Interviewer: A single tryptophan sits on a strand at this site on 7,8-dihydroneopterin aldolase from Cyanophyceae, near a proline-rich loop and a short helix. The binder is an antibody Fv with a heavy chain, HC, and a light chain, LC, each numbered sequentially.

The target is: MTSTTPDLDAIEISGIRCYGYTGYFPEEQVLGQWFEVDLTIWMDLSVTGSDDQLENTLNYADVVERVTNLLETSRFKTIEKLNAVVIEAVLAFDPVQKVHSRLVKVSPPIPRFEGSIAIAMTRTKGGPA

The starting design is: VH: EVKLEESGGGLVQPGGSMKLSCAASGFTFSDDLMNWVRQSPEKGLEWVAEILNKALNYAIYYAESVKERFTILRDDSKSSVYLQMNSLRAEDTGIYYCSRIKYVGGYLPNIGMDVWGAGTTVTVSS VL: DIQMTQSPTSLSASVGETVTITCRTSENIKYRLTWYQQKQGKSPQVLVYNAIKLKDGVPSRFSGSGSGTQYSLKINSLQPEDFGTYYCQHYGAKTITFGGGTKLEIK

Folding the sequences together gives this model.
């Protein structure tokens, strides 16, 4: 039995890097840290590819600007909440049907830890009410 | 008023020993990570040793140049950190600062060494 | 261990000039870089943390920038109180490393 669901095309936006203030501890929310967001955005690209019309495509600059503003101005306690807000904001663009967002604390202030911490979440438009 | 005050420096011969002390006041010393940093005209600032807090099991780190010769210690009941220096060499000459890195409940504010003492001078010379 | 190379080693400039000091690292340090100012006869003080953030009370003529293995401190419109020595610093998993310093002298 083969799937009859058509595959969606994807747009990838990588390296949205911002200094933000989301974090659990008060000092984290005062001092801030670097965040990075990588997005995979699923939508039907067949119309834009066929007629080459700008009004039928996603404005990538607007998506970057919206996510940048959320990263810079938000002060949630958890990166899970921040990432959920990012996903909802991207899903609100009309042509977008599904979003994967990988939100990274690039250099979290953990003693002797030189790594990063990331939350990856995926959501489809029209999920639970 | 947050303050660190070093003492114990002076003149010592090569191969000798010396103990430096650093007294802290105005903050919860036992919560923070403590460091010794030295300075010479030839090398500028050079990190020497760090001792972490109780929550991090008082873990200790040394610069390779002083490993096995120097011992860092802390006494939280006296709000003090110490540096025992043995087998001293001419290249150990310099101003020795103690400094802190702030630590808050499992989170290390990434602001570097935000409090320094005025330093104590160690001269290793015959 | 991380190697940190500061340049220039020394710099002469006049009040009102703009200068840039650089710090190169042997590996990607992911913005884990602090800039210190040390005035003659004093202990170091933090200027910039996380590569770009000014500590409270630091004048806005100072700015930090960079990523990966190269970072810079820029001082716009130098003032008499800005002359001294500047250090970059990285807090690593096993070591803490300072750059060699940049002495900024009045011309």
């Amino acid at each position: 039995m083969t799937s009859t669901t058509p595959d969606l095309d994807a747009i990838e936006i990588s390296g949205i890097r911002c200094y933000g203030y989301t974090g659990y501890f008060p000092e984290e929310q005062v001092l801030g840290q670097w965040f990075e967001v990588d997005l995979t955005i699923w939508m039907d690209l067949s119309v834009t590819g066929s007629d080459d019309q700008l009004e039928n495509t996603l404005n990538y600059a607007d998506v970057v600007e919206r996510v940048t503003n959320l990263l810079e101005t938000s002060r949630f306690k958890t990166i899970e909440k921040l990432n959920a807000v990012v996903i909802e904001a991207v899903l609100a663009f009309d042509p977008v049907q599904k979003v994967h967002s990988r939100l990274v604390k690039v250099s979290p202030p953990i003693p002797r830890f030189e790594g990063s911490i990331a939350i990856a979440m995926t959501r489809t438009k029209g999920g639970p009410a | 008023e947050v303050k660190l005050e070093e003492s114990g420096g002076g003149l010592v011969q090569p191969g000798g020993s010396m103990k430096l002390s650093c007294a802290a006041s105005g903050f919860t010393f036992s919560d923070d990570l403590m460091n010794w940093v030295r300075q010479s005209p030839e090398k500028g600032l050079e990190w020497v040793a760090e001792i972490l807090n109780k929550a991090l099991n008082y873990a200790i780190y040394y610069a390779e140049s002083v490993k096995e010769r120097f011992t860092i210690l802390r006494d939280d009941s006296k709000s003090s950190v110490y540096l025992q220096m043995n087998s001293l060499r001419a290249e150990d000459t310099g101003i020795y600062y103690c400094s802190r890195i702030k630590y808050v409940g499992g989170y290390l504010p990434n602001i570097g060494m935000d409090v320094w003492g005025a330093g104590t001078t160690v001269t290793v010379s015959s | 261990d991380i190697q940190m190379t500061q340049s220039p080693t020394s710099l002469s400039a006049s009040v009102g000039e703009t200068v840039t000091i650089t710090c190169r690292t042997s590996e990607n340090i992911k913005y884990r870089l602090t800039w210190y100012q040390q005035k003659q006869g004093k202990s170091p003080q933090v200027l910039v943390y996380n590569a770009i953030k000014l500590k409270d009370g630091v004048p806005s003529r100072f700015s930090g920038s960079g990523s990966g293995t190269q970072y810079s401190l820029k001082i716009n419109s130098l003032q008499p109180e800005d002359f001294g020595t500047y250090y970059c610093q990285h807090y690593g998993a096993k070591t803490i490393t300072f750059g060699g310093g940049t002495k900024l002298e009045i011309k």

Designer: Every structure and outcome here is computed, with no affinity measured. Initially, the third HC loop lies against target Phe25, Glu27, Glu28, Leu31, Pro109 and Pro111. The LC covers the tryptophan, target Trp34, and reaches along the target loop from Val106 to Glu114.

Interviewer: Each trial edits the incumbent, the best design so far. How would you classify HC Y107R with LC K30V, G92N and A93Y?

Designer: Strongly affinity-reducing, by prediction. HC Tyr107, in the third loop, rests against target Phe25, Glu27, Glu28 and Pro109, while LC Lys30 and Ala93 hydrogen-bond to target Glu114. Arginine might seem suited to the glutamates, but the variant has no reliable pose, so its contacts can't explain the loss.

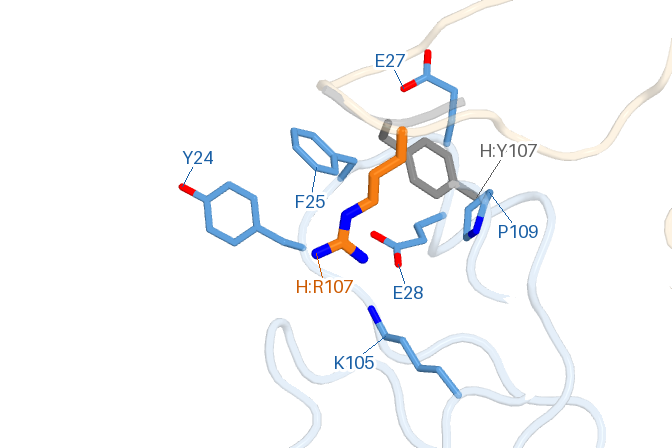
HC Y107R laid onto the earlier pose near target Phe25, Glu27, Glu28 and Pro109, with the old side chain gray, the new one orange and target residues blue. Each close-up shows one of several predicted models, with close polar atoms joined by dashes; the text counts only contacts that most of the models share.

Interviewer: Would you keep or drop HC Y107K and L108Q with LC K53V and Y91F?

Designer: Drop it; predicted binding suffers. HC Leu108 touches target Pro111 and pairs backbones with target Pro109. LC Lys53, in the second loop, hydrogen-bonds to target Tyr21, which valine's side chain cannot do. Polar replacements may suit the prolines poorly, though the pose is too uncertain to tell.

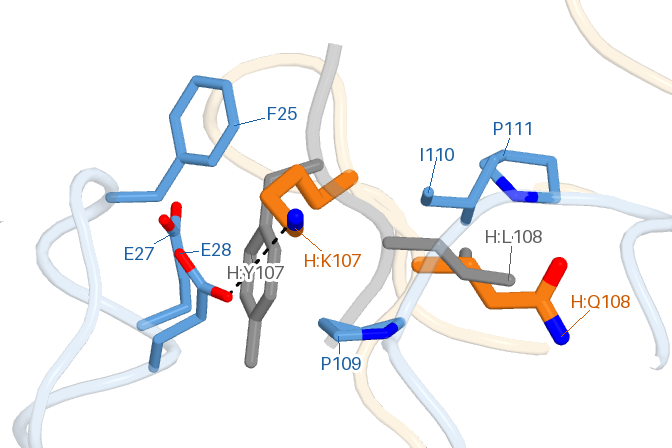
HC Y107K and L108Q near target Phe25, Glu27, Glu28 and Pro109 to Pro111.

Interviewer: Do HC L56H, A59G and L108K with LC Y49D favour binding or disfavour it?

Designer: They strongly disfavour it in the model. Both HC leucines lie against target Pro111, and LC framework Tyr49 against target Leu31. Putting polar or charged groups on these nonpolar surfaces is plausibly costly, but no dependable pose emerges.

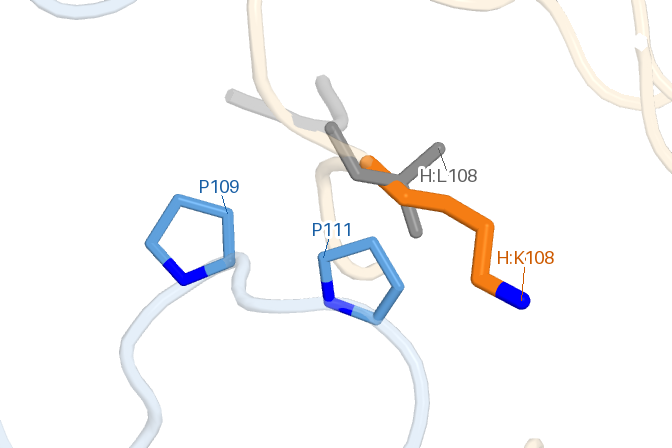
HC L108K beside target Pro109 and Pro111.

Interviewer: Which direction does binding move with HC L56P and Y107E plus LC R32E and A93G?

Designer: Sharply downward, as predicted. LC Arg32, in the first loop, hydrogen-bonds to the backbone of target Pro108 and Phe113, and glutamate cannot donate those bonds. HC Glu107 would also face the target's glutamates. Without a settled pose, both explanations are inferences.

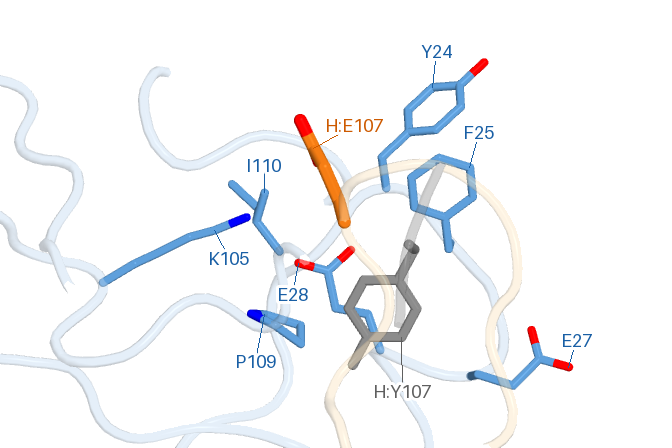
HC Y107E laid onto the earlier pose near target Phe25, Glu27, Glu28 and Pro109.

Interviewer: If built, would HC L52F and G105T with LC Y31E and A93V beat the incumbent?

Designer: Probably not; they're predicted to be about even. LC Glu31 gains a salt bridge to target Arg17 and still touches Trp34, but loses the tyrosine's contact with target Val106. HC Phe52 settles against target Arg112, and LC Val93 adds target Phe113. Gains and losses may cancel, and the starting design stays.

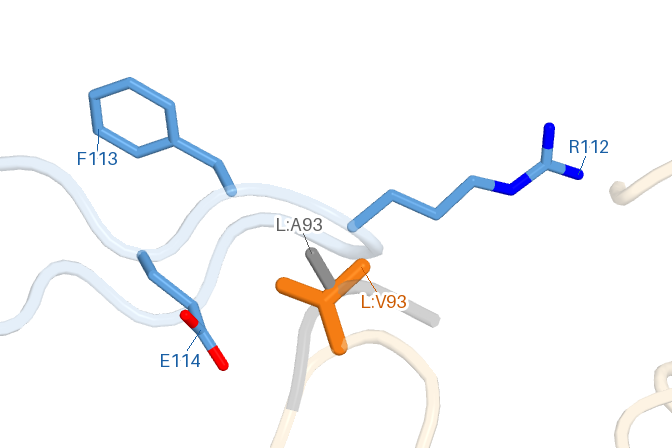
LC A93V beside target Arg112, Phe113 and Glu114.

Interviewer: How would you classify HC P109I alone?

Designer: Affinity-enhancing, by prediction, and it becomes the incumbent. The proline, in the third loop, touches only target Leu31; isoleucine reaches Glu27 on that helix too. HC Tyr107 gains target Ile110, and LC Tyr91 gains a hydrogen bond to target Arg112. A branched hydrophobe probably fits the helix better, and removing proline may let the loop adjust.

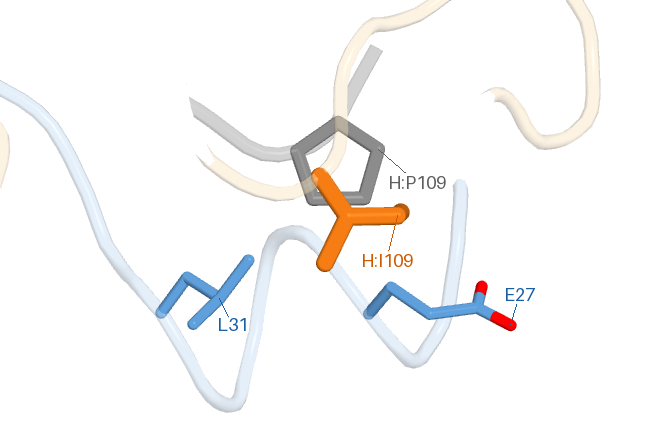
HC P109I beside target Glu27 and Leu31.

Interviewer: Keep or drop HC E50V, I109T and N110F with LC Y91M?

Designer: Drop it; predicted binding suffers badly. HC Glu50 forms a salt bridge with target Arg112, and LC Tyr91 hydrogen-bonds to the same arginine. Their replacements lack those polar groups, while threonine offers the helix less nonpolar surface. No trustworthy pose shows which matters most.

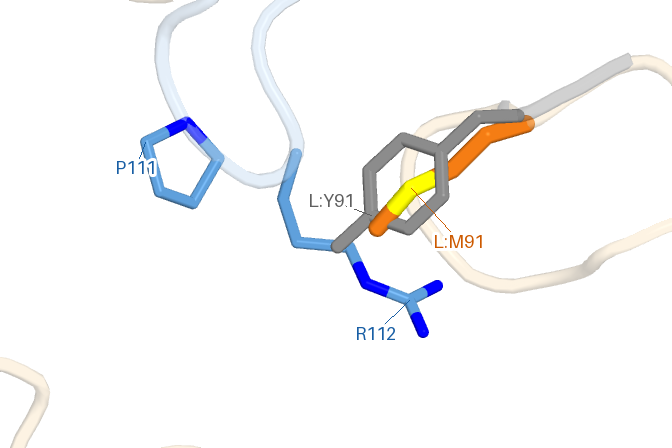
LC Y91M laid onto the earlier pose beside target Pro111 and Arg112.

Interviewer: Do HC I109L and I111Q with LC Y31L and I52P favour binding?

Designer: They're predicted to disfavour it heavily. Both edited HC positions lose steady contact. LC Tyr31 hydrogen-bonds to target Arg17 and covers Trp34 and Val106, whereas leucine keeps only Trp34. LC Pro52 loses target Tyr19, and neighbouring LC Asn50 loses its bond to target Gly32. The hold on the target's strands seems to loosen.

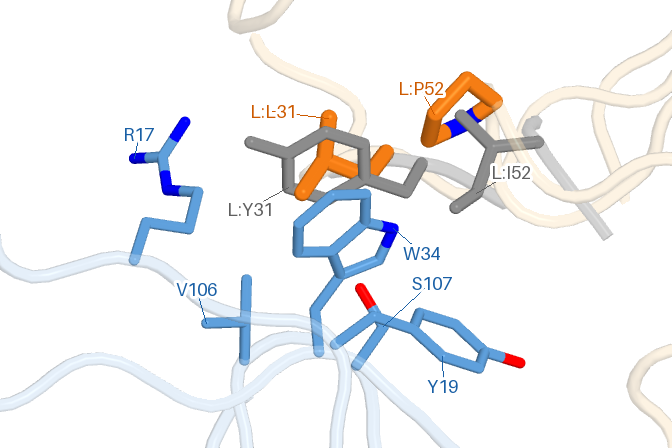
LC Y31L and I52P near target Arg17, Tyr19, Trp34 and Val106.

Interviewer: Which way does binding move with HC V104H and Y107V plus LC Y49L?

Designer: Upward in the model, so all are carried forward. HC His104 adds a hydrogen bond to target Glu27, which valine merely touches. HC Val107 keeps target Phe25 and Pro109 but gives up Glu28, Ile110 and a bond to Lys105. LC Leu49 still meets target Leu31. The histidine bond may help, but no edit is isolated.

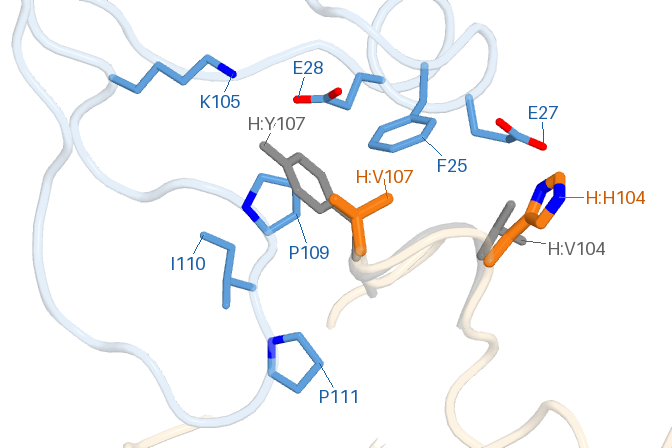
HC Y107V and V104H near target Phe25, Glu27, Glu28 and Pro109.

Interviewer: Would HC I111Q alone beat that incumbent?

Designer: Probably not; the prediction is about level, so isoleucine stays. It has no steady target contact here, and glutamine only grazes target Ser107, Pro108 and Pro109. This third-loop position appears peripheral, suggesting that the earlier loss involving I111Q owed more to its companions.

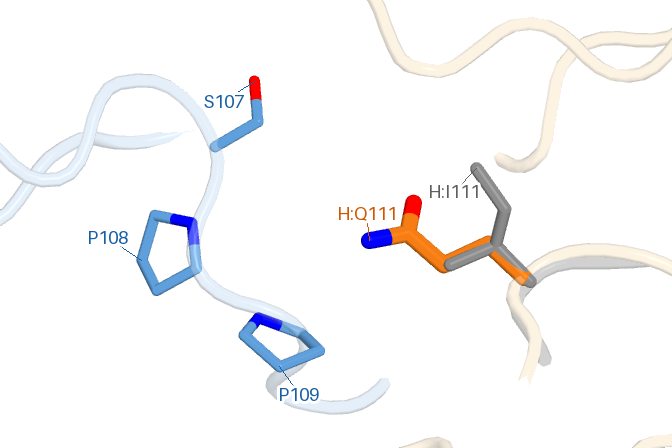
HC I111Q near target Ser107, Pro108 and Pro109.

Interviewer: How would you classify LC I29R, I52E, Y91K and G92L together?

Designer: Strongly affinity-reducing, in the model. LC Glu52 gains a salt bridge to target Arg17 but leaves Tyr19. In the third loop, LC Lys91 loses the tyrosine's contacts with target Pro111 and Arg112, and LC Leu92 loses glycine's backbone bond to that arginine. HC Glu50 and Tyr61 release it too. The disruption around target Arg112 probably outweighs the new bridge.

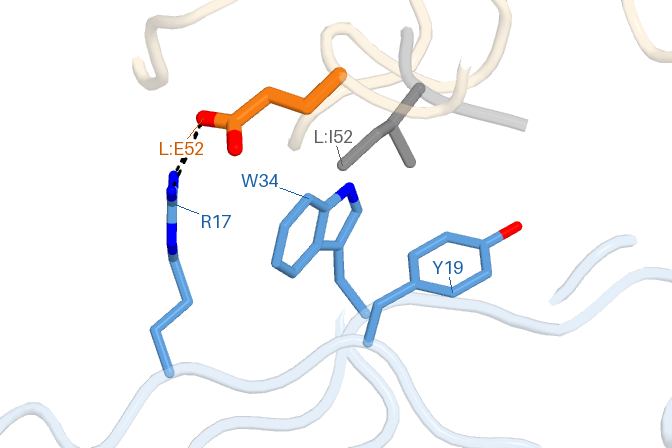
LC I52E beside target Arg17, Tyr19 and Trp34.

Interviewer: Keep or drop HC G106A with LC K30Q, Y31R and K53R?

Designer: Drop it; expected binding falls steeply. LC Arg31 would put a positive charge by target Arg17, where tyrosine makes a hydrogen bond. K53R keeps its charge but changes the group meeting target Tyr21. Repulsion is plausible, though the uncertain pose leaves the cause open.

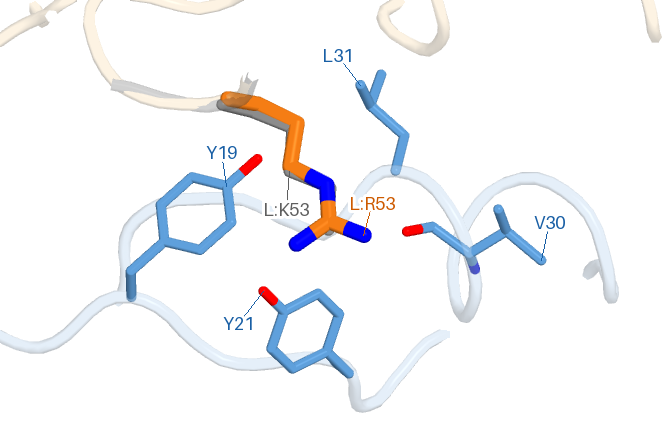
LC K53R laid onto the earlier pose near target Tyr19, Tyr21 and Leu31.

Interviewer: Do HC V107F and N110P with LC K30L and I52Y favour binding or disfavour it?

Designer: They favour it, by prediction, giving a new incumbent. HC Phe107 recovers target Glu28 and Ile110, and HC Pro110 meets target Leu31, where asparagine has no steady contact. LC Leu30 adds target Val106 while keeping the backbone bond to Ser107. LC Tyr52 stays on target Tyr19 and Trp34, and LC Arg32 gains bonds to the backbone of target Glu114 and Gly115. Broader nonpolar coverage is a likely contributor.

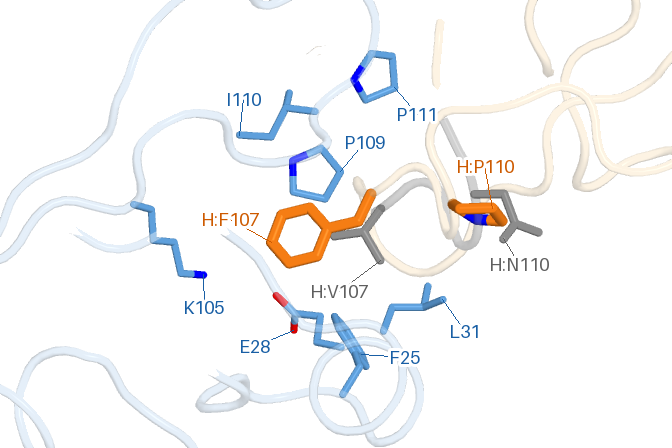
HC V107F and N110P near target Phe25, Glu28, Leu31, Pro109 and Ile110.

Interviewer: Where does binding go with HC L108T plus LC Y52I and G92N?

Designer: Far downward, the model says. HC Thr108 keeps the backbone pairing with target Pro109 and adds a hydrogen bond, but loses leucine's packing there. LC Ile52 touches the same aromatics as tyrosine, and LC Asn92 leans on target Glu114. These modest changes don't explain so large a drop.

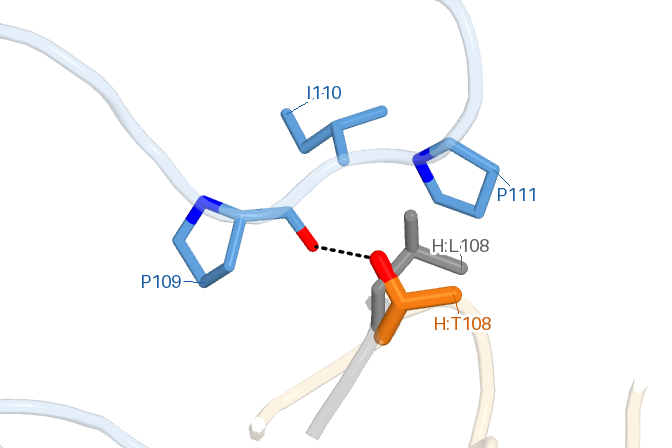
HC L108T beside target Pro109, Ile110 and Pro111.

Interviewer: Would HC L52M, H104V and F107Y with LC A93G beat the incumbent?

Designer: Most likely, yes; predicted binding improves, and all are kept. HC Met52, in the second loop, reaches target Arg112, where leucine has no steady contact. HC Val104 touches target Phe25 and Glu27; histidine by now touches only Phe25. HC Tyr107 matches phenylalanine's contacts, and LC Gly93 keeps alanine's backbone bonds to target Arg112 and Glu114. The added packing may explain the gain.

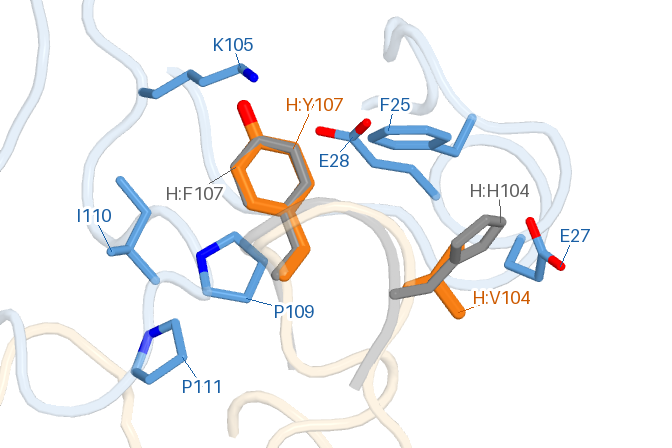
HC F107Y and H104V near target Phe25, Glu27, Glu28, Pro109 and Ile110.

Interviewer: How would you classify HC P110Y with LC Y52I, G92N and G93S?

Designer: Affinity-reducing, by prediction. LC Ser93 adds a hydrogen bond to target Glu114, and LC Asn92 touches it too. But HC Tyr110 loses proline's light touch on target Leu31, and HC Ile109 leaves target Glu28 and Leu31. Slipping off the helix may be responsible, although Y52I and G92N also appear in an earlier loss.

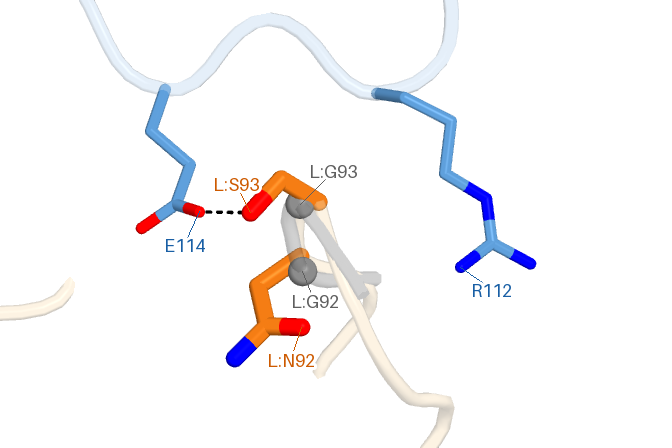
LC G93S and G92N beside target Arg112 and Glu114.

Interviewer: Keep or drop HC Y103P and Y107T with LC G93V and K94S?

Designer: Drop it; modelled binding suffers. HC Pro103 leaves target Pro111, and HC Thr107 barely reaches the prolines, abandoning the tyrosine's broad patch. The backbone bond to target Pro109 shifts from HC Leu108 to Ile109, suggesting that the loop slides without its rings. LC Val93 adds packing, but LC Ser94 loses the backbone bond to target Arg112.

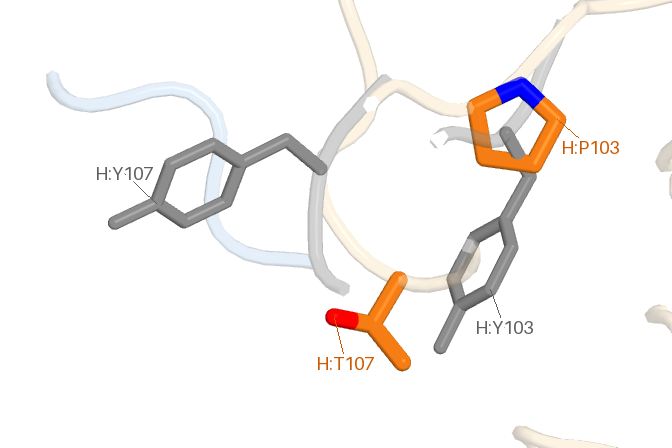
HC Y107T and Y103P, with the old binder laid onto the new pose and no target residue close enough to draw.

Interviewer: Which design is best overall?

Designer: The one carrying HC L52M, P109I and N110P with LC K30L, Y49L, I52Y and A93G. It has a confident modelled interface and is predicted to bind far better than the start.

Its sequence is: VH: EVKLEESGGGLVQPGGSMKLSCAASGFTFSDDLMNWVRQSPEKGLEWVAEIMNKALNYAIYYAESVKERFTILRDDSKSSVYLQMNSLRAEDTGIYYCSRIKYVGGYLIPIGMDVWGAGTTVTVSS VL: DIQMTQSPTSLSASVGETVTITCRTSENILYRLTWYQQKQGKSPQVLVLNAYKLKDGVPSRFSGSGSGTQYSLKINSLQPEDFGTYYCQHYGGKTITFGGGTKLEIK

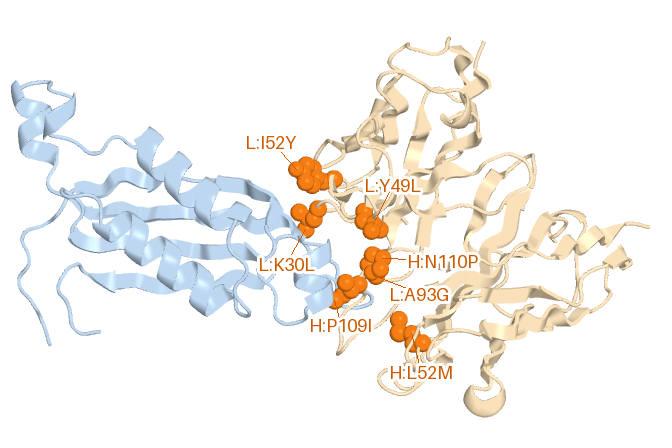
The whole final complex, with the target pale blue, the binder pale orange and side chains that differ from the start as orange spheres.

Interviewer: What does this target want from a binder?

Designer: The predictions favour a largely nonpolar third HC loop against the target's helix and prolines: Tyr103, Leu108, Ile109 and a hydrophobic residue at 107, where tyrosine, phenylalanine and valine all appear in improved designs. HC Ile109 has the clearest support, since that edit stands alone.

On the LC, they favour Leu30 against target Val106, tyrosines at 31 and 52 around target Trp34, and Arg32 bonding to the target loop's backbone. Target Arg112 is best served by the charge of HC Glu50, the packing of HC Met52, the ring and hydroxyl of LC Tyr91, and the backbone of a small LC residue 93.

They discourage charge at HC 107, polar side chains at HC 108, and replacing LC Tyr91 or Gly92, though those lessons come from combined edits. An added salt bridge or hydrogen bond is no assurance of better predicted binding when packing is lost elsewhere.